Designing a minibinder for a Flavobacterium DinB superfamily protein

Target, the DinB superfamily protein: MTNLNTLLVQLENHIPNIEKTNSKISNSTIGWQIDHCLMVINGVIGQLAKSNPADFKPKWGFYKWLIFTTGSIPRGKVRAPKVVTPVEIASAEDLKSKLEFTKNNLKQFNELQATSFFNHPIFGNLNVKQSEKFLAIHTQHHLKIIEDILK

Starting binder: QSSFLELRLFILMEQFEEFSDAALVAYFRAEEEGEDSEEVQKRFEKVRDWFNEEMERLFRELIRRRRQ

Predicted complex (target, then binder):
């Protein structure tokens, strides 16, 4: 599984393509895909930092088991309707700034207690290692979408 | 036939992926706006449980048929 620093570099390399779309793959721009990944990474880190480790209470789930075991989020080959959230178009400069902030924010993982947690809306409590793995899986998933938009 | 079950499982997983990603967006937007993100999460829990149960059921049936 590719680490988050490497995945951020891959996202950064797609900044020249932020306006590109491909409706057969997604109703979003590549810029939205990049911004979405950064929002999730920073949001998870923020929750890890403010969590009380004593409250960590993980739950089992079939989809959680499948995703963490396979290391990937499944994607359809058939175009599916997606909700496109109205968002202001992030400029290349804004995305570069958010990427730099995110790269620096990743350093917080080294300062967190092992049972600091993110309360994932679907998976429940994910400790630091599980959160890092989830972020890698999630970011890789959207990188594959970006790459397919460009094909 | 087993290919029919595989297609149903694949479609369900794709629908759940879209649900999961939407839940992340809603959750973090609530955090940014100072709203109760735990309440947002509670609304997703029932749908999460339904998807988990349905995916597990289909996966077990697929395994059962492959043993034949």
């Amino acid at each position: 599984m590719t680490n988050l620093n490497t995945l951020l570099v891959q996202l950064e390399n797609h900044i020249p393509n932020i306006e590109k779309t491909n409706s057969k793959i997604s109703n979003s721009t590549i810029g939205w895909q990049i911004d979405h990944c950064l929002m999730v990474i920073n949001g998870v880190i923020g929750q890890l930092a403010k969590s009380n480790p004593a409250d960590f209470k993980p739950k089992w789930g079939f989809y959680k088991w499948l995703i963490f075991t396979t290391g990937s989020i499944p994607r359809g080959k058939v175009r599916a309707p997606k909700v496109v959230t109205p968002v202001e178009i992030a400029s290349a400069e804004d995305l570069k700034s958010k990427l730099e902030f995110t790269k620096n924010n990743l350093k917080q993982f080294n300062e967190l207690q092992a049972t600091s947690f993110f309360n994932h809306p679907i998976f429940g409590n994910l400790n630091v290692k599980q959160s890092e793995k989830f972020l890698a899986i999630h970011t890789q998933h959207h990188l594959k979408i970006i790459e397919d938009i460009l094909k | 036939q087993s290919s029919f079950l595989e297609l149903r499982l694949f479609i369900l997983m794709e629908q759940f992926e879209e649900f999961s990603d939407a839940a992340l967006v809603a959750y973090f937007r609530a955090e940014e706006e100072g709203e109760d993100s735990e309440e947002v999460q509670k609304r997703f829990e029932k749908v999460r449980d339904w998807f988990n149960e349905e995916m597990e059921r289909l996966f077990r049936e697929l395994i059962r048929r492959r043993r034949q």

Every structure and effect on binding described here is a computer prediction, presumably a reasonable guess, and none has been measured.

Round 1. Q: What happens with F to I at position 10 and L to N at position 24, both in the binder's first helix?

A: The design ranks far lower than the start and is dropped. F10 has no stable contact, whereas L24 rests against the target's H120, P121 and F134. The model cannot place the variant reliably. A polar asparagine in that largely nonpolar patch is the likelier cause, though the substitutions are not separated.

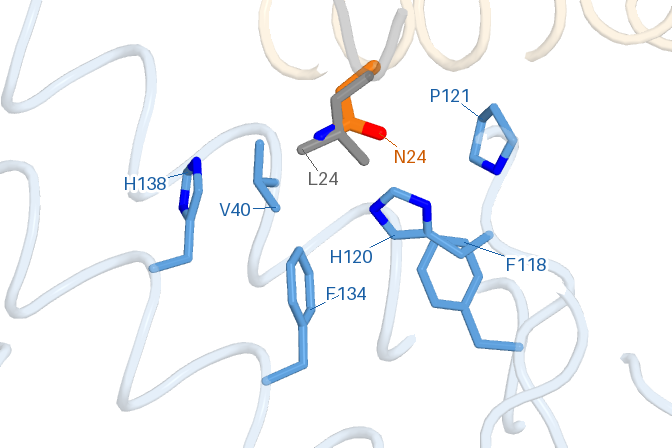
L to N at binder position 24 near target H120, P121 and F134, with the old side chain gray, the new one orange and target residues blue. Throughout, dashed lines are the polar contacts of just the one model drawn; the description keeps to bonds found in a majority of the models.

Round 2. Q: What about N to S at position 52, in the second helix?

A: The ranking is about the same, and the starting design stays. N52 hydrogen-bonds to the backbone of target Y63, while the shorter serine only grazes F62 and Y63. That bond seems dispensable in this design.

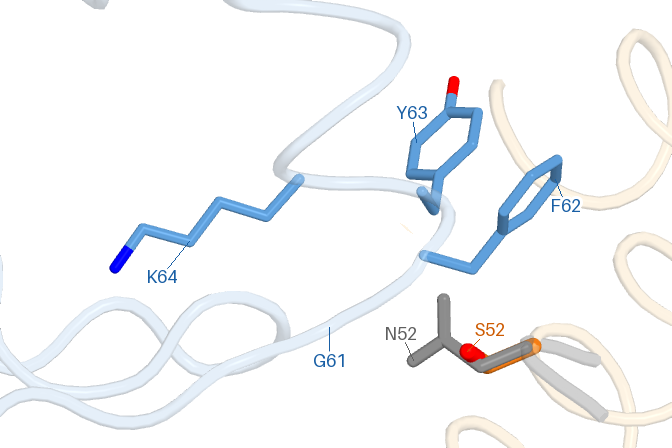
N to S at binder position 52, beside target F62 and Y63.

Round 3. Q: How does R to F at position 48, also in the second helix, fare?

A: It scores about level with the start and is not kept. R48 touches target I122 but sits near the like charge of K59. Phenylalanine removes that charge and meets both P121 and I122, yet the binder's F19 loses I122, so gain and loss may cancel.

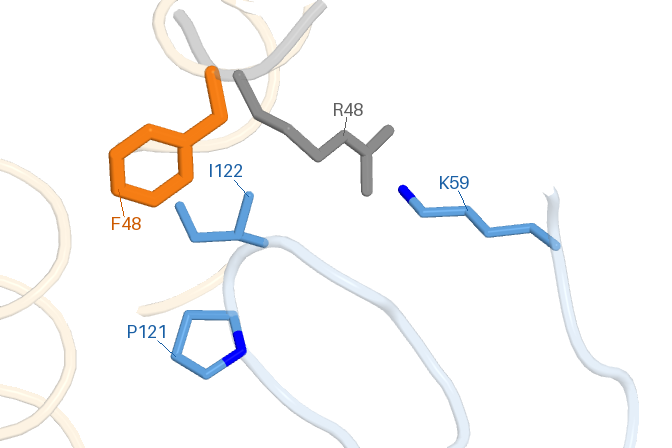
R to F at binder position 48, with target K59, P121 and I122.

Round 4. Q: What comes of F to V at position 19 with L to N at position 24?

A: The pair is far inferior by the score, so the start remains. Binder F19 normally lies against target I122, but this variant has no dependable placement. Asparagine at 24 is shared with round 1, which strengthens the suspicion that the site needs its leucine.

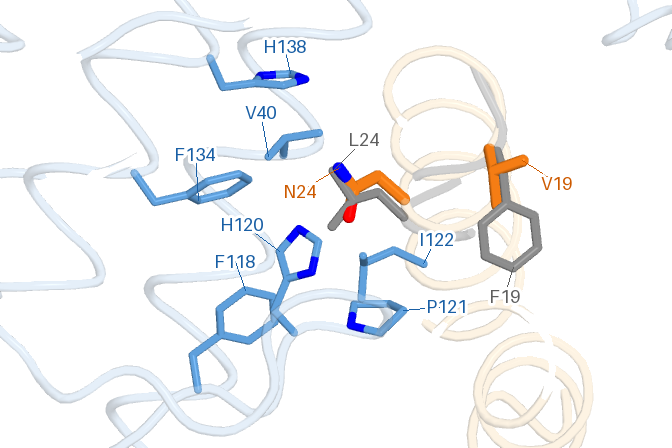
F to V at binder position 19 and L to N at 24, with target F118, P121, I122 and F134.

Round 5. Q: How does the binder respond to E to D at position 14 and F to L at position 28?

A: It is far more likely to bind, by the model, and becomes the best design so far. E14 touches target G76, while D14 has no lasting contact. L28 keeps the phenylalanine's contacts with M39, V40, G43 and F118, giving up V44. Binder L24 trades H120 for F118, and Y27 moves from Q47 to a hydrogen bond with N119. A smaller nonpolar side chain may let the first helix settle better, though neither substitution is tested alone.

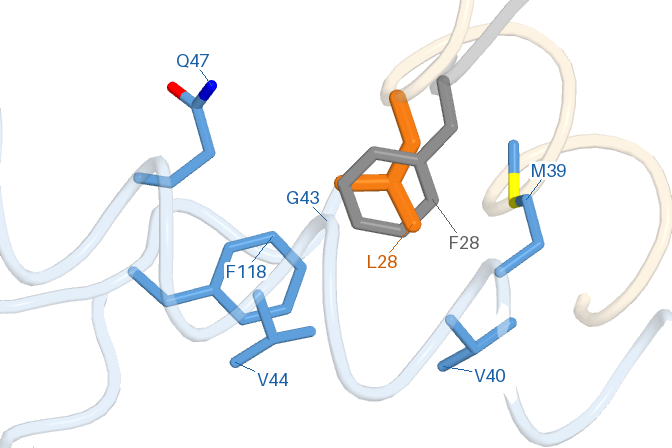
F to L at binder position 28, among target M39, V40, G43, V44 and F118.

Round 6. Q: What does F to M at position 16, in the first helix, do?

A: The design ranks higher, and M16 is carried forward. F16 touches target Y63 and I122; methionine keeps only Y63, and binder Y27 loses its hydrogen bond to N119. These losses do not explain the gain, though a flexible side chain may fit more easily than a ring.

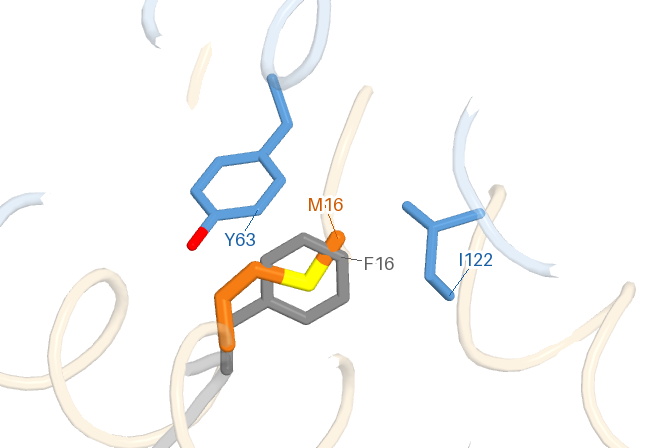
F to M at binder position 16, near target Y63 and I122.

Round 7. Q: What follows from L to A at position 28 and E to Y at position 31?

A: This is expected to be a weaker binder and is set aside. Alanine reaches only target M39, leaving V40, G43 and F118. Tyrosine touches G46 but gives up the glutamate's hydrogen bond to Q47 and salt bridge to K50. An underfilled nonpolar patch or the lost polar contacts could be responsible.

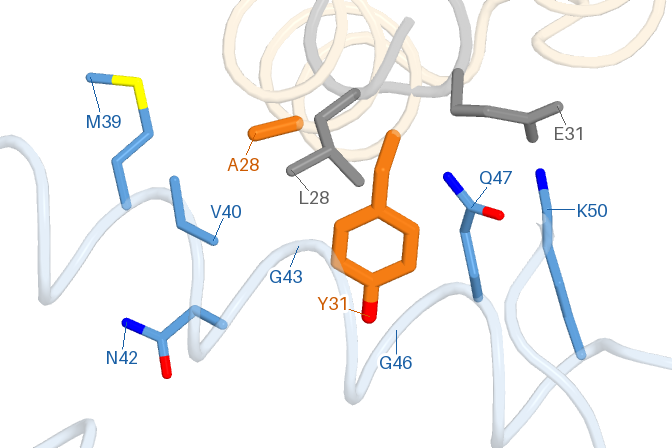
L to A at binder position 28 and E to Y at 31, with target M39, V40, G46, Q47 and K50.

Round 8. Q: How do E to D at position 17 and E to N at position 56 compare with the best design so far?

A: They rank worse and are not retained. D17 still touches target I73 and hydrogen-bonds to H141, and N56, in the second helix, still meets F62. With the partners unchanged, the contacts do not account for the drop.

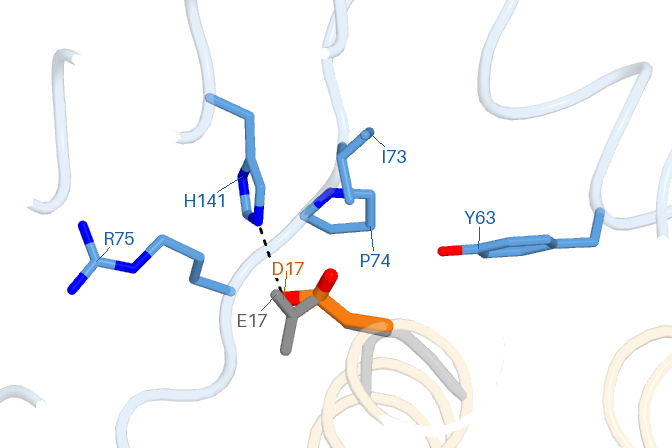
E to D at binder position 17, near target I73 and H141.

Round 9. Q: What is the effect of L to M at position 24 with N to R at position 52?

A: The variant is far less likely to bind, by the model, and is discarded. L24 sits against target V40, F118 and F134, and N52 bonds to the backbone of F62 and Y63. No trustworthy arrangement emerges after the change. Methionine is nonpolar, so position 24 may need leucine's branched shape, or the long, charged arginine may be at fault.

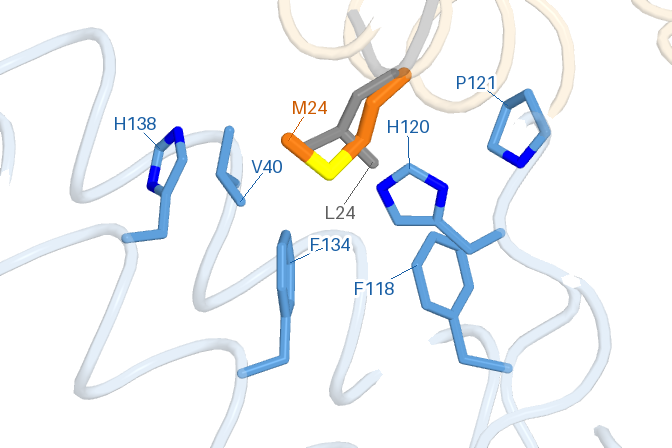
L to M at binder position 24, with target V40, F118 and F134.

Round 10. Q: What happens with E to Q at position 17?

A: The design is inferior by the score, so E17 stays. Glutamine keeps target I73 but hydrogen-bonds to Y63 in place of H141, and binder L28 loses F118. As the two side chains are nearly the same size, the negative charge probably helps hold this residue against the histidine.

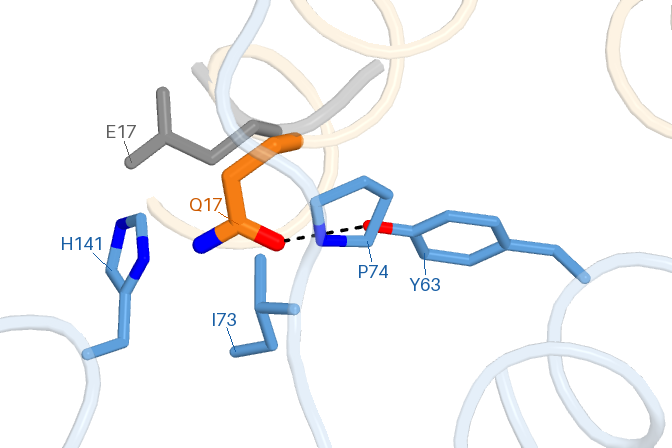
E to Q at binder position 17, with target Y63, I73 and H141.

Round 11. Q: What results from D to Y at position 14 and F to N at position 59?

A: The pair ranks far lower and is dropped. D14 by now touches target G76, and tyrosine extends this to R75 and R79. In the second helix, F59 lies against F62 and W65, while asparagine keeps only F62. Losing a ring beside these aromatic residues is a plausible cost, but the bulky tyrosine could also contribute.

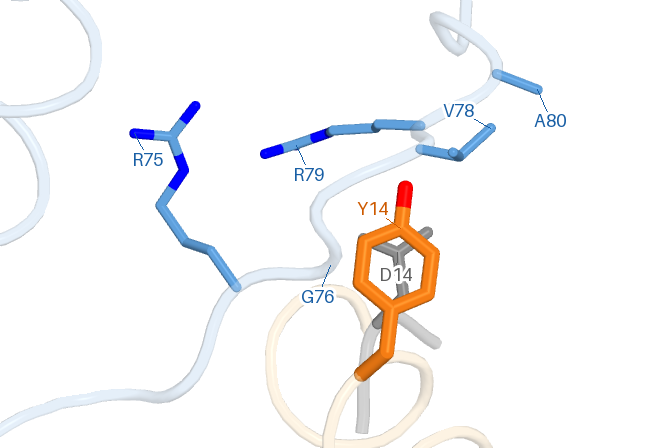
D to Y at binder position 14, near target R75, G76 and R79.

Round 12. Q: What about E to N at position 31 with E to M at position 56?

A: The predicted binding is essentially unchanged, and neither is adopted. N31 preserves the hydrogen bond to target Q47 but cannot form the salt bridge to K50. M56 adds W60 to the existing F62 contact. Either the salt bridge matters little or the added packing offsets it.

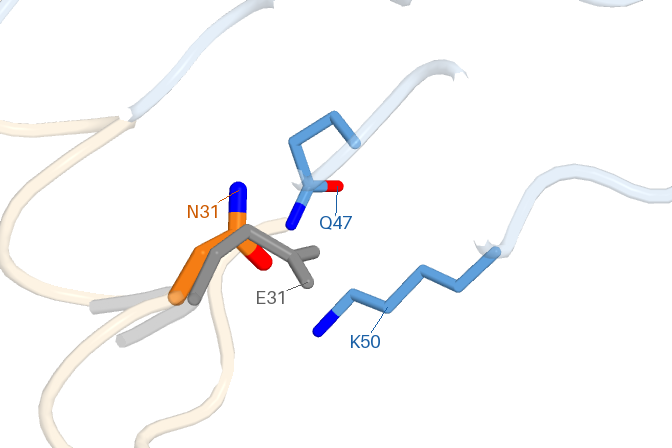
E to N at binder position 31, beside target Q47 and K50.

Round 13. Q: How do M to L at position 13 and Y to Q at position 27 fare?

A: The design is superior by the score, and both are kept. L13 touches target P74 just as methionine does. Y27 lies against F118, N119 and P121; glutamine keeps P121 and hydrogen-bonds to the N119 backbone. Binder F10 and D14 also gain contacts along the loop from G76 to V78, while E31 loses its salt bridge. An amide may suit the exposed backbone, but the credit cannot be divided.

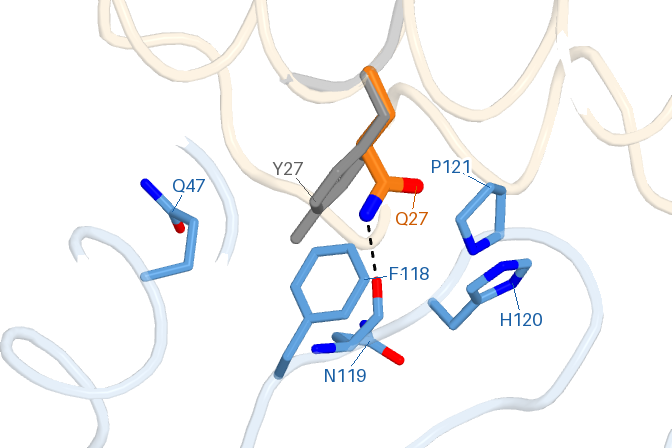
Y to Q at binder position 27, with target F118, N119 and P121.

Round 14. Q: What comes of E to T at position 18 and F to I at position 19?

A: The variant ranks worse and is not carried forward. E18 forms a salt bridge with target R79 and touches K82, while F19 meets I122. Neither replacement holds a contact. Both are shorter and branch near the backbone, which may cost reach as well as helix stability.

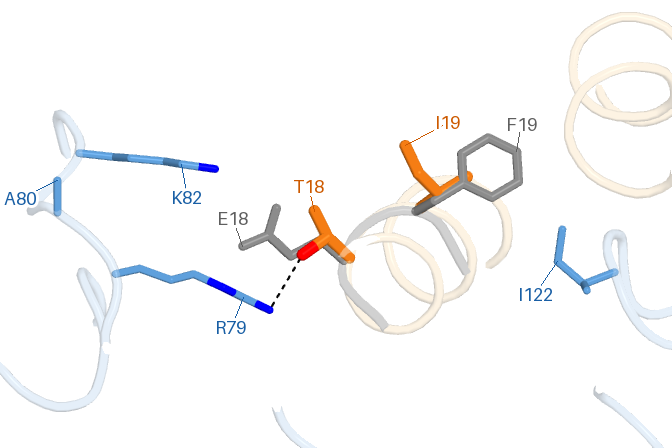
E to T at binder position 18 and F to I at 19, with target R79, K82 and I122.

Round 15. Q: What is the outcome of D to I at position 14 and Q to F at position 41?

A: This is expected to be a stronger binder and becomes the best design so far. I14 keeps target G76 but loses the aspartate's backbone hydrogen bonds from G76 to R79. In the second helix, Q41 bonds to N119 and the H120 backbone and touches P121; phenylalanine instead spreads over K59, N119, H120, P121 and G124. Binder L13 also gains Y63 and L66, and M16 gains I122. Broader packing may outweigh the lost bonds, although neither substitution is isolated.

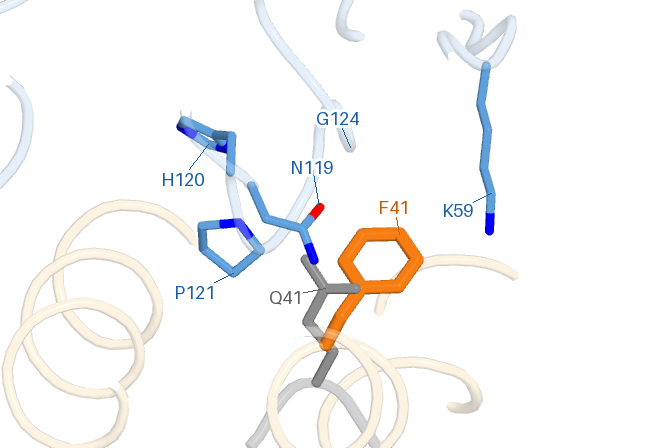
Q to F at binder position 41, among target K59, N119, H120, P121 and G124.

Round 16. Q: What happens with E to S at position 17 and F to I at position 59?

A: The design is far less likely to bind, by the model, and is set aside. E17 touches target I73, hydrogen-bonds to H141 and now forms a salt bridge with R79. Serine replaces all this with a bond to Y63. I59 keeps F62 but loses W65. Both losses echo rounds 10 and 11, so each may contribute.

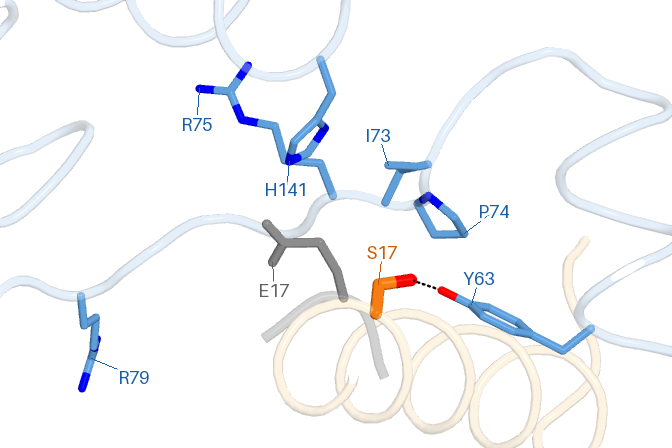
E to S at binder position 17, with target Y63, I73, R79 and H141.

Round 17. Q: How does the binder respond to E to D at position 38 and N to S at position 52?

A: It ranks far worse, and neither substitution is kept. E38, in the second helix, hydrogen-bonds to target N119, which the shorter aspartate hardly reaches. S52 loses the bonds to the F62 and Y63 backbone, and binder F59 leaves W65. Serine made little difference in round 2, so suspicion falls on D38 or the combination, though the surrounding binder has since changed.

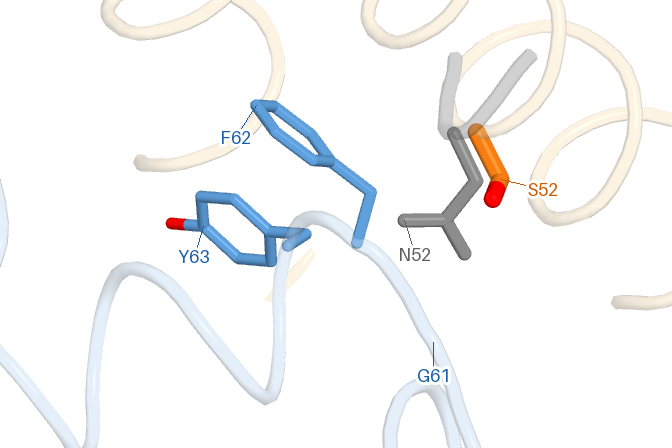
N to S at binder position 52, near target G61, F62 and Y63.

Round 18. Q: What does F to Y at position 19 do?

A: The ranking hardly moves, and F19 stays. Tyrosine lies against target I122 as phenylalanine does, so the added hydroxyl appears neither to help nor to hinder.

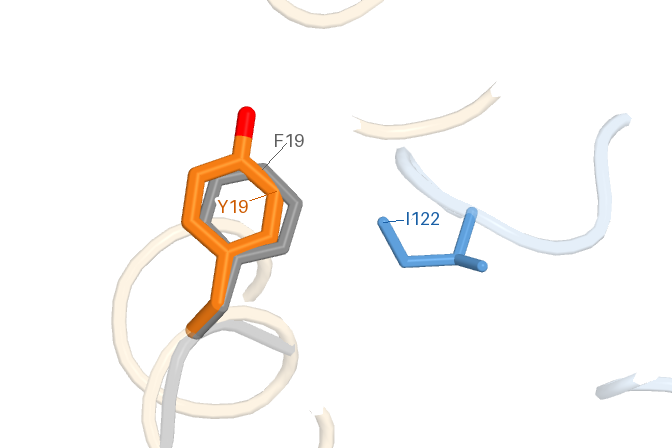
F to Y at binder position 19, beside target I122.

The best design overall comes from round 15 and ranks far higher than the start, with a confidently predicted interface. It carries L13, I14, M16, Q27, L28 and F41.

Final binder: QSSFLELRLFILLIQMEEFSDAALVAQLRAEEEGEDSEEVFKRFEKVRDWFNEEMERLFRELIRRRRQ

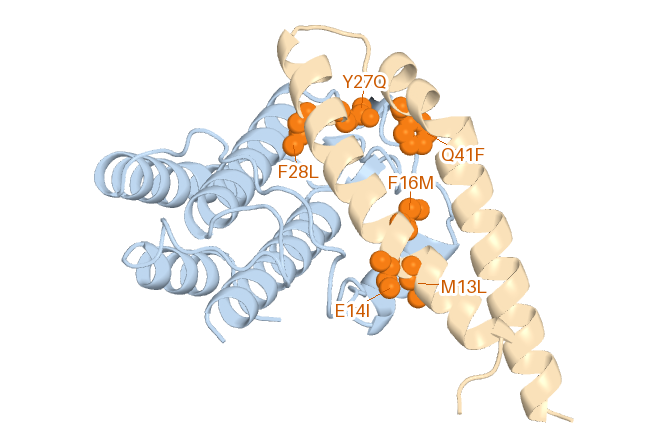
The final complex, with the target pale blue, the binder pale orange and side chains that differ from the start as orange spheres.

What does this target want? The predictions favor a nonpolar core on the binder's first helix, with L24 against target V40, F118, P121 and F134, and L28 against M39, V40, G43 and V44. They also favor L13 and M16 near target Y63, and an aromatic ring at 19 against I122. Beside these, glutamate at 17 engages target H141 and R79. Binder D21, never varied, hydrogen-bonds to target H36, H138 and H142.

On the second helix, the favored design lays F41 over the target's N119 to G124 stretch, reaches N119 with E38, and sets F59 against F62 and W65. Binder positions 31, 48 and 56 appear more tolerant.

The predictions argue against removing the charge at 17 and, less directly because those substitutions come in pairs, against replacing L24, shortening 17 or 38, shrinking 28 to alanine, or losing the rings at 19 and 59. Extra contacts alone are a poor guide, since the way a side chain fits seems to matter more.